Mutating a nanobody against a plasmid stabilization protein

The target is a plasmid stabilization protein from unclassified Acidobacteriota, possibly a single domain of it.

Target sequence: MNVSEPASLELTEAVRWYEERRPGWGSRLFDSVTDALTLIEAYSEIGSVRQGPFSARQFRVRGFPYVIVYRVRSDDIYVVAVAHTSRRPGYWSHRD

Starting nanobody, numbered sequentially along the chain: EVQLVESGGGLVQAGGSLRLSCVASGITISKHLLAWYRQPPGNERDWVATIFLTGTDYADSVKGRFTVSRDNAKNTLYLQMNSLEPEDTATYYCWDYKTRIWGQGTLVTVSS

Predicted structure:
């Protein structure tokens, strides 16, 4: 599994945002994201397929308004984004 | 036992540089979300920098002067501090969001 630099940055920003509002909630978000990534690695087709020009799969982060956006490649899983559900769908589509 | 141990603090003249280390034991930090915080004398603990895999983020007050990095082989988090200013005087702590532990801190004093 390979996590893109933009996705890594999105995660660090989200965790800090929650931690600043309530101590311990950044850690809870990180735990939920880690759990999601573990499931995706074990079951690469678990996420919903997004049809159209933005070919990727999405998997909801439990307990938080985030989705993991990822692609299944021939030799690994590529995490494109850790996206807040209020963001415009496909804003990450230019990422490789 | 899980521990984070900071080192590398000391007294430095304004404009100088220091590199802080945070050595982890009892865990492998390669996939952890790690941060540096600092507590100026008599003040609250302030966020400095965060690292997760290749993603890094910095407080505005330190952007361009501080660099966070990690050496997974040594299980160590680093903070390279350049162009130090008196307002950087603080006790610096490392923090691991996964285990929810703090290090004991290392004091940095920047003299004018």
């Amino acid at each position: 599994m390979n996590v893109s630099e933009p996705a890594s940055l999105e995660l660090t920003e989200a965790v800090r945002w929650y931690e600043e509002r309530r101590p311990g909630w950044g850690s809870r978000l990180f735990d939920s994201v880690t759990d999601a990534l573990t499931l995706i690695e074990a079951y690469s087709e678990i996420g919903s397929v997004r049809q159209g020009p933005f070919s990727a799969r999405q998997f909801r982060v439990r307990g938080f308004p985030y989705v993991i956006v990822y692609r299944v490649r021939s030799d690994d899983i590529y995490v494109v984004a850790v996206a807040h559900t209020s963001r415009r769908p496909g804003y990450w589509s230019h990422r490789d | 036992e899980v521990q984070l141990v900071e080192s590398g603090g000391g007294l430095v003249q304004a404009g100088g540089s220091l590199r802080l280390s945070c050595v982890a034991s009892g865990i492998t930090i390669s996939k952890h979300l790690l941060a540096w915080y600092r507590q100026p004398p008599g003040n609250e603990r302030d966020w400095v920098a965060t690292i997760f895999l290749t993603g890094t983020d910095y407080a505005d007050s330190v952007k361009g002067r501080f660099t966070v990095s990690r050496d997974n082989a040594k299980n160590t988090l680093y903070l390279q501090m350049n162009s130090l200013e008196p307002e950087d005087t603080a006790t610096y702590y490392c923090w691991d969001y996964k285990t929810r532990i703090w290090g004991q801190g290392t004091l940095v004093t920047v003299s004018s």

All structures and binding effects here are predictions, and none has been measured.

Problem 1. The binder's Asp57, in CDR2, rests against the target's Leu9 and near the like charge of Glu13. What does Asp57Ile do?

Solution. Predicted affinity is far lower, and the binder cannot be placed reliably. Removing a repulsion looks helpful, so the contacts do not explain this. The starting sequence remains the working design.

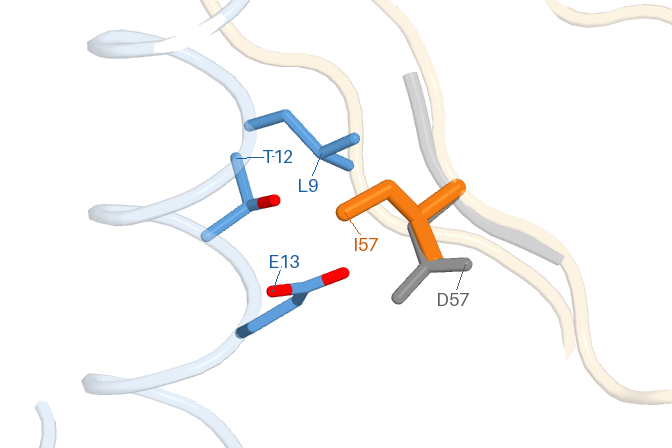
Asp57Ile overlaid on the earlier pose near target Leu9, Thr12 and Glu13, with the old side chain gray, the new one orange and the target blue. The close-ups each come from a single predicted structure, whose polar contacts are dashed; a bond that most other predictions lack is treated as absent in the text.

Problem 2. The binder's Gly55 grazes the target's Glu5, Ser8, Leu9 and Thr12, while Arg100, in CDR3, touches Ser27 and forms a salt bridge with Asp31. How do Gly55Arg and Arg100Pro fare together?

Solution. The variant ranks far lower, with no dependable binding mode. Arginine may crowd position 55, and proline cannot make the salt bridge.

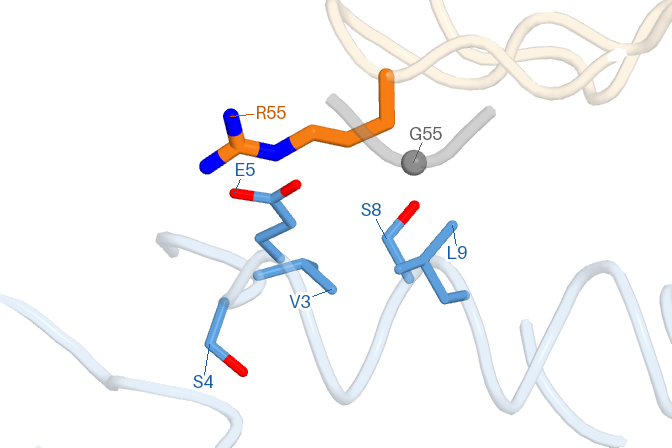
Gly55Arg beside target Glu5, Ser8 and Leu9.

Problem 3. This step combines Ile51Arg, Gly55Ser and Tyr97Gln. Ile51 and Gly55 only brush the target, whereas Tyr97 lies against its Val15, Glu19, Gly26 and Ser27, with a backbone hydrogen bond to Ser27. What follows?

Solution. The binder is predicted to bind far worse, and its placement is uncertain. Losing tyrosine's broad surface is a plausible cause, but no mutation is isolated.

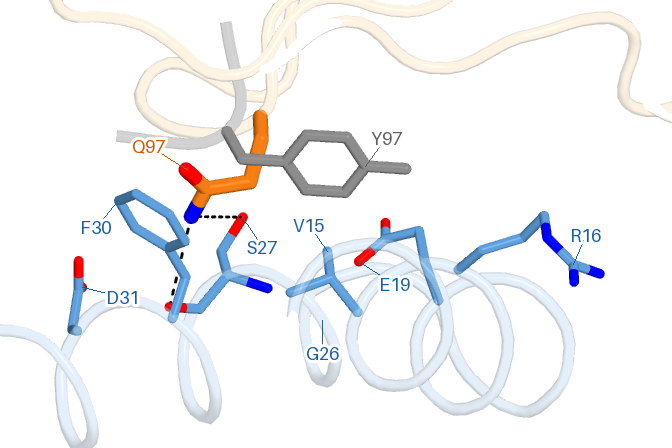
Tyr97Gln among target Val15, Glu19, Ser27 and Phe30.

Problem 4. The binder's Phe52 meets the target's Ser8, Leu11 and Phe30. What if Phe52Ser joins Ile51Asn, at the edge of target Thr12, and Arg100His, at the salt bridge?

Solution. Predicted affinity falls sharply, and no clear pose emerges. Losing both a hydrophobic ring and a positive charge may be responsible.

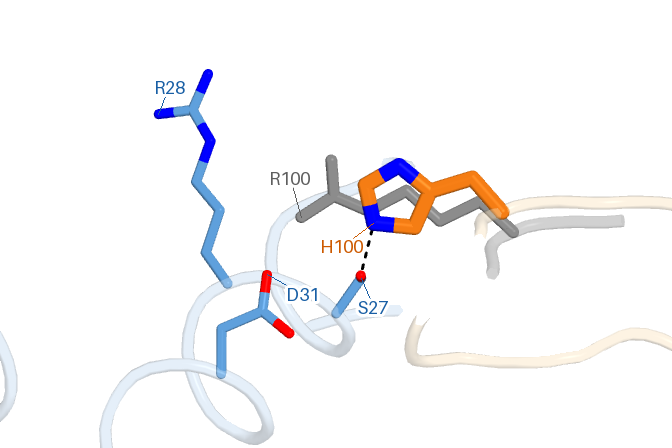
Arg100His near target Ser27, Arg28 and Asp31.

Problem 5. What does Tyr97Leu do alone, where tyrosine spans the target's Val15, Glu19, Gly26 and Ser27?

Solution. It ranks far lower and leaves the docking unresolved. Leucine's shape probably fits poorly here, despite being hydrophobic.

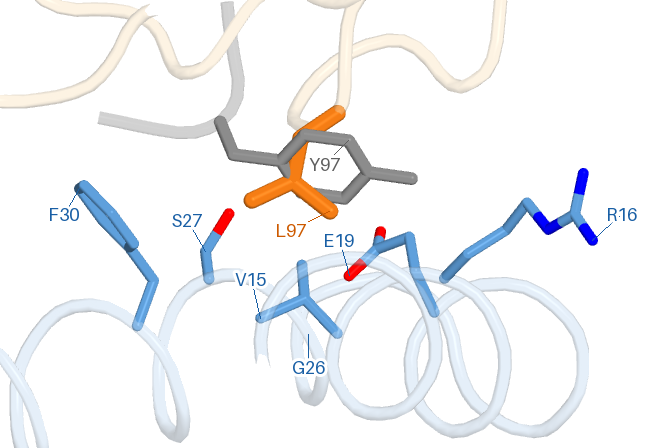
Tyr97Leu near target Val15, Glu19, Gly26 and Ser27.

Problem 6. Phe52Glu, Tyr97Ala and Arg100Tyr replace the binder's contacts with target Leu11, Val15 and Asp31, respectively, among others. What is the effect?

Solution. The variant is predicted to bind far worse, with no trustworthy pose. Likely costs include a charge against hydrophobic surface and a gap at position 97.

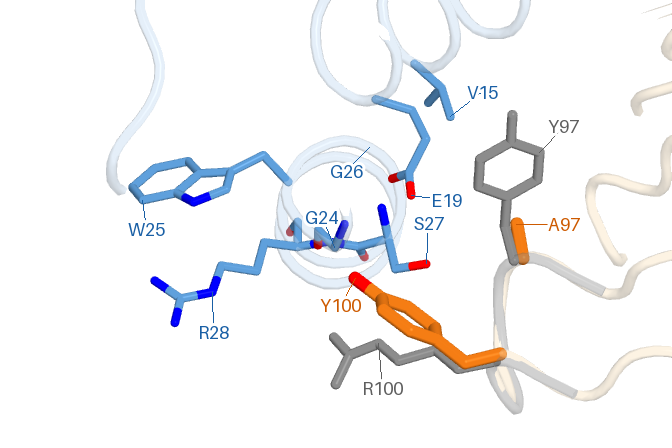
Tyr97Ala and Arg100Tyr overlaid on the earlier pose near target Val15, Glu19 and Ser27.

Problem 7. The binder's Leu33, in CDR1, touches the target's Val15 and Phe30, and Asp57 touches Leu9. How do Leu33Asp and Asp57Tyr perform?

Solution. They rank far lower, and the complex is poorly defined. Burying aspartate against hydrophobic residues is probably costly, though the tyrosine may contribute.

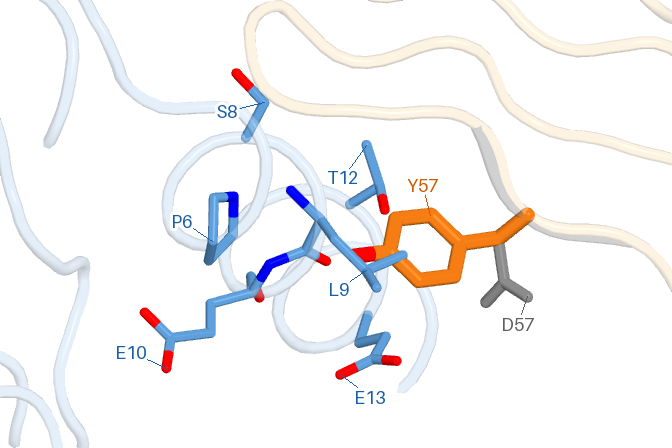
Asp57Tyr overlaid on the earlier pose near target Leu9, Thr12 and Glu13.

Problem 8. Gly55 sits just off the target's Glu5, Ser8, Leu9 and Thr12. What happens with Gly55Ser alone?

Solution. Predicted affinity is higher, and this becomes the working design. Ser55 hydrogen-bonds to target Ser8, suggesting room for a small side chain. Other contacts shift: the binder's Trp95 reaches target Glu19 and Tyr97 reaches Arg16, while Thr54 leaves Glu5.

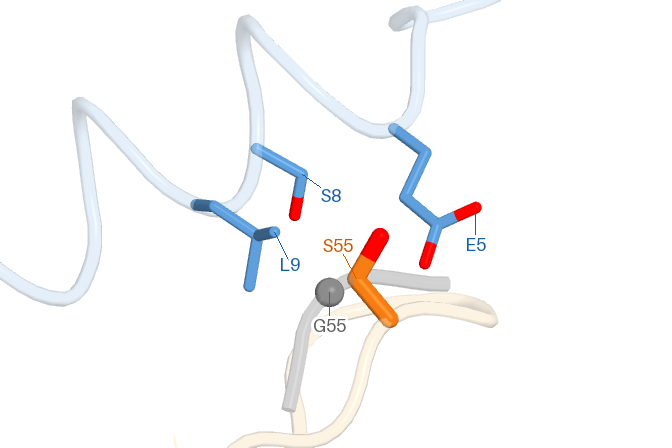
Gly55Ser beside target Glu5, Ser8 and Leu9.

Problem 9. The binder's Leu33 now touches the target's Thr12, Val15 and Phe30, Ser55 bonds to Ser8, and Trp95 leans on Glu19. What do Leu33Met, Ser55Asn and Trp95Asn do?

Solution. Together they rank far lower. Met33 adds target Leu11, and Asn55 keeps the hydrogen bond, but Asn95 makes no lasting contact. The missing tryptophan or the extra bulk at 55 may outweigh the additions.

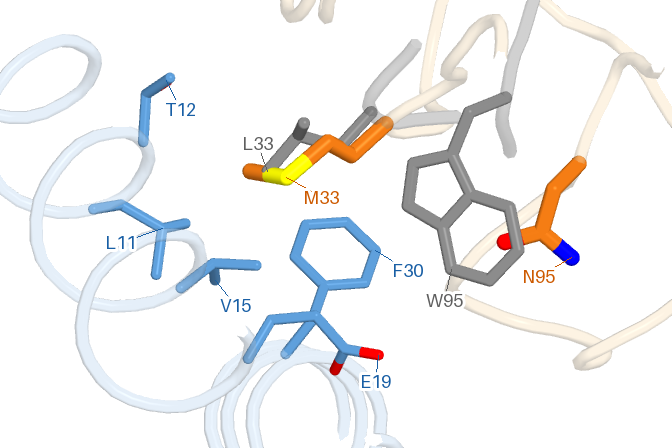
Leu33Met and Trp95Asn near target Leu11, Val15, Glu19 and Phe30.

Problem 10. What comes of Ser55Asp, which replaces the hydroxyl bonded to target Ser8?

Solution. Predicted affinity is much lower, and the pose becomes unreliable. Aspartate may be too large here, or repelled by the target's nearby Glu5.

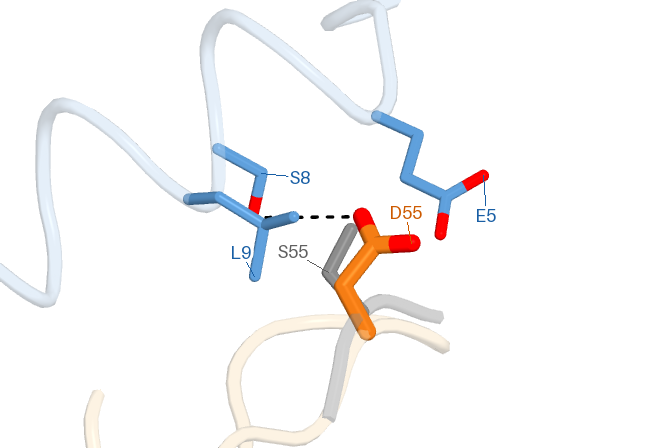
Ser55Asp beside target Glu5, Ser8 and Leu9.

Problem 11. The binder's Leu53 touches the target's Val3, and Arg100 now pairs with Glu19 while lying along Gly24 and Ser27. How do Leu53Ile and Arg100His fare?

Solution. The pair is predicted to bind far worse, without a settled pose. Short, mostly neutral histidine probably cannot keep the salt bridge, though Leu53Ile may also matter.

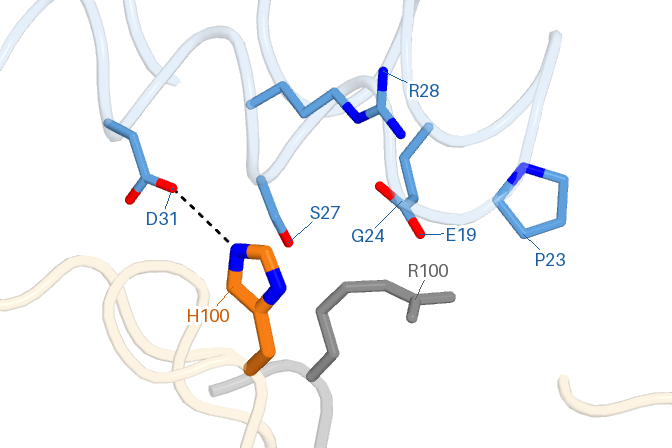
Arg100His near target Glu19, Gly24 and Ser27.

Problem 12. The binder's Lys31, in CDR1, only skims the target's Phe30. What does Lys31Gly do?

Solution. It ranks about the same and is not kept. Glycine skims Phe30 too, and despite some shifted contacts elsewhere, the lysine seems to contribute little.

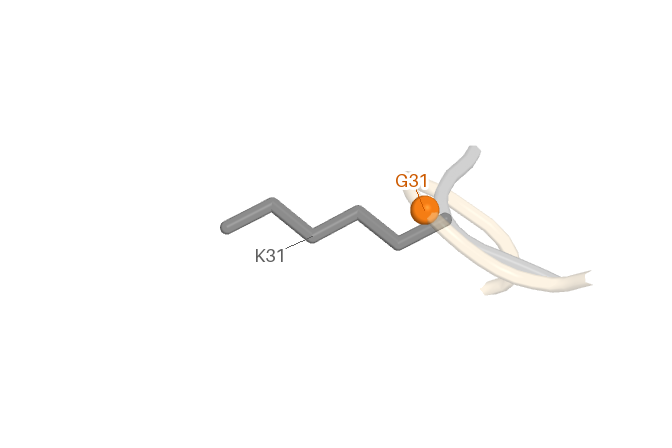
Lys31Gly, with no target residue close enough to draw.

Problem 13. The binder's Phe52 now sits against the target's Leu11, Thr12 and Phe30. What is the effect of Phe52Ser alone?

Solution. Predicted affinity is far lower, with no credible placement. Small, polar serine presumably leaves this hydrophobic patch uncovered.

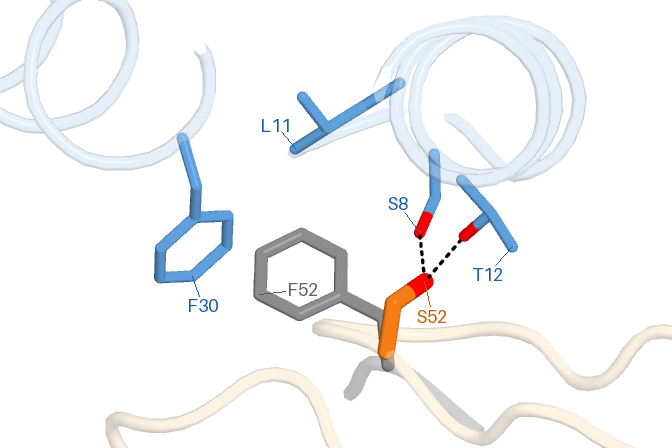
Phe52Ser facing target Leu11, Thr12 and Phe30.

Problem 14. How does Phe52Leu fare against the same target residues?

Solution. It ranks far lower. Leucine keeps target Leu11 and Thr12 but misses Phe30, and the binder's Trp95 loses Glu19. The site appears to need an aromatic ring's reach.

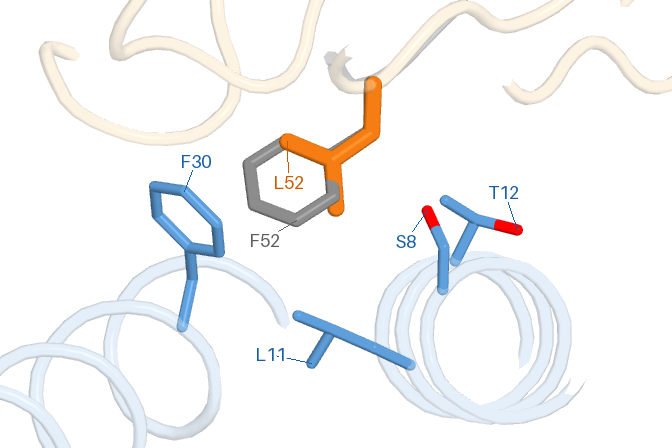
Phe52Leu facing target Leu11, Thr12 and Phe30.

Problem 15. The binder's His32, in CDR1, has no stable contact with the target, and Ser55 bonds to target Ser8. What do His32Ser and Ser55Ala do?

Solution. The variant is predicted to bind far better and becomes the working design. Ala55 trades the hydrogen bond for a snug fit against target Ser8 and Leu9, and Phe52 regains Ser8. The methyl group may suit this spot better than a hydroxyl. Ser32 makes no steady contact but could influence loop shape, so the credit cannot be divided.

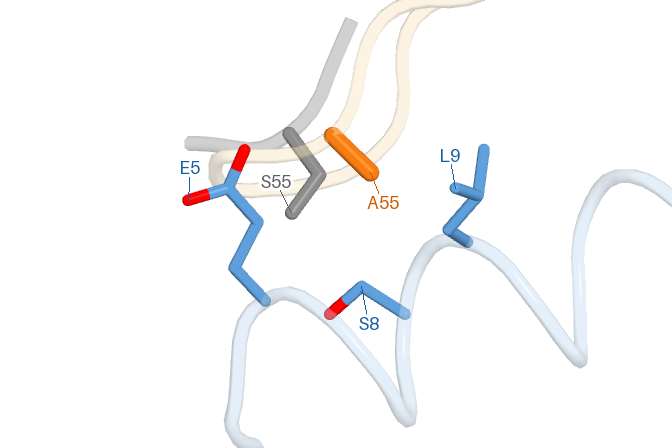
Ser55Ala beside target Glu5, Ser8 and Leu9.

Problem 16. The binder's Thr54 touches the target's Glu5, while Arg100 pairs with Glu19 and runs along Pro23, Gly24 and Ser27. What follows from Thr54Asn and Arg100Val?

Solution. Predicted affinity is lower. Asn54 keeps Glu5 and adds a hydrogen bond to target Ser8, but Val100 merely grazes Ser27. The lost salt bridge probably outweighs the new bond.

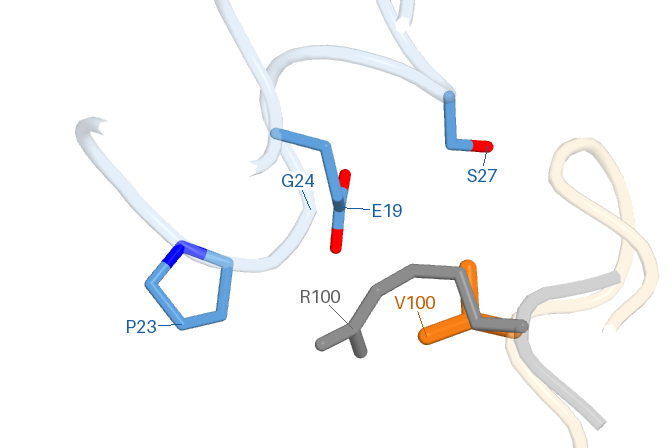
Arg100Val near target Glu19, Pro23, Gly24 and Ser27.

Problem 17. The binder's Leu33 touches the target's Thr12, Val15 and Phe30, Asp57 lies by Leu9 and Glu13, and Tyr97 covers Val15, Arg16 and Glu19. How do Leu33Met, Asp57Ile and Tyr97Ile fare?

Solution. The combination ranks higher and becomes the working design. Met33 adds target Leu11, and Ile57 settles against Thr12, Glu13 and Arg16 without the repulsion. Ile97 meets Val15, Gly26, Ser27 and Phe30, with a backbone hydrogen bond to Ser27. The binder's framework Tyr37 also bonds to target Arg16.

Fuller hydrophobic coverage may explain the gain, but no single mutation can claim it. Asp57Ile alone ranked far lower in step 1, so its effect evidently depends on the surrounding sequence.

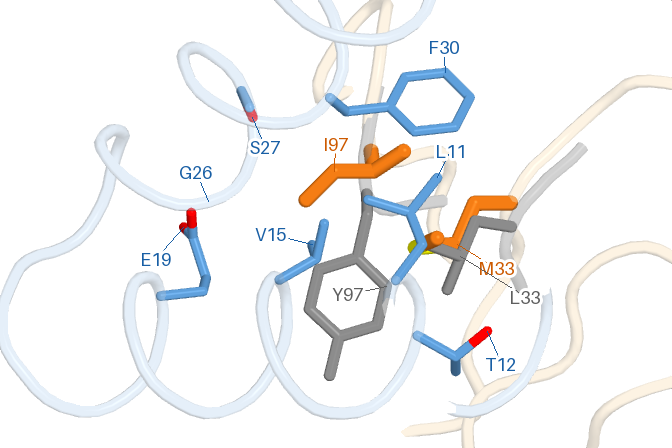
Tyr97Ile and Leu33Met near target Leu11, Val15, Ser27 and Phe30.

Problem 18. The binder's Phe52 now contacts the target's Leu11 and Phe30. What does Phe52Trp do?

Solution. Predicted affinity is essentially unchanged, so phenylalanine stays. Tryptophan keeps these contacts and adds target Val3 and Ser8, while Thr54 bonds to Ser8. Either ring seems sufficient to cover the patch.

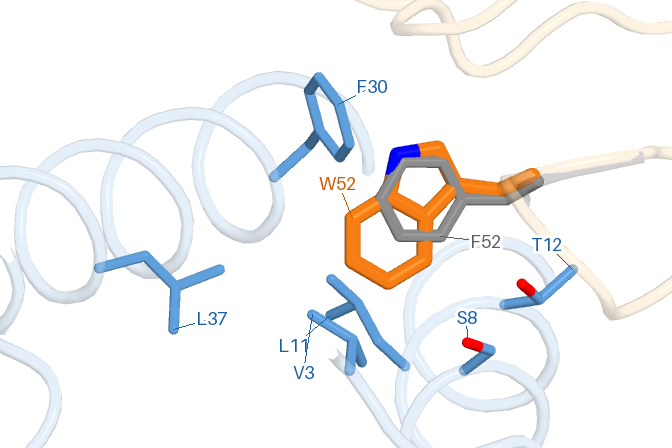
Phe52Trp near target Val3, Ser8, Leu11 and Phe30.

The best design comes from step 17 and carries His32Ser, Leu33Met, Gly55Ala, Asp57Ile and Tyr97Ile. It is predicted to bind far better than the start, with a confidently modelled interface.

Final sequence: EVQLVESGGGLVQAGGSLRLSCVASGITISKSMLAWYRQPPGNERDWVATIFLTATIYADSVKGRFTVSRDNAKNTLYLQMNSLEPEDTATYYCWDIKTRIWGQGTLVTVSS

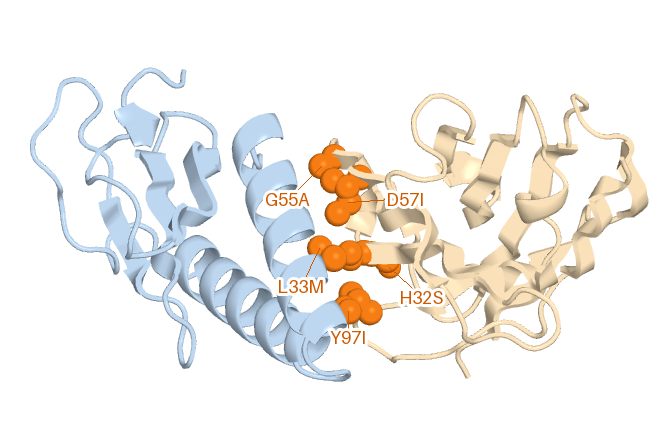
The final complex, with the target pale blue, the binder pale orange and side chains that differ from the start as orange spheres.

The predictions favor hydrophobic cover for the target's helical Leu11, Val15 and Phe30, supplied by an aromatic ring at binder position 52 together with Met33 and Ile97. Position 55 suits a small, uncharged residue against target Ser8 and Leu9, with alanine in the best design. Isoleucine at 57 is favored only alongside the other mutations.

Around this core, the predictions favor keeping the binder's Tyr37 and Trp47 at target Arg16, Trp95 against Glu19, and the positive Lys98 and Arg100 paired with Asp31 and Glu19, respectively. Support for these is less direct, since none was mutated alone. The predictions argue against serine or leucine at 52, aspartate at 55 and a lone leucine substitution at 97. More tentatively, they disfavor bulk at 55, a charge at 33 and any loss of Arg100.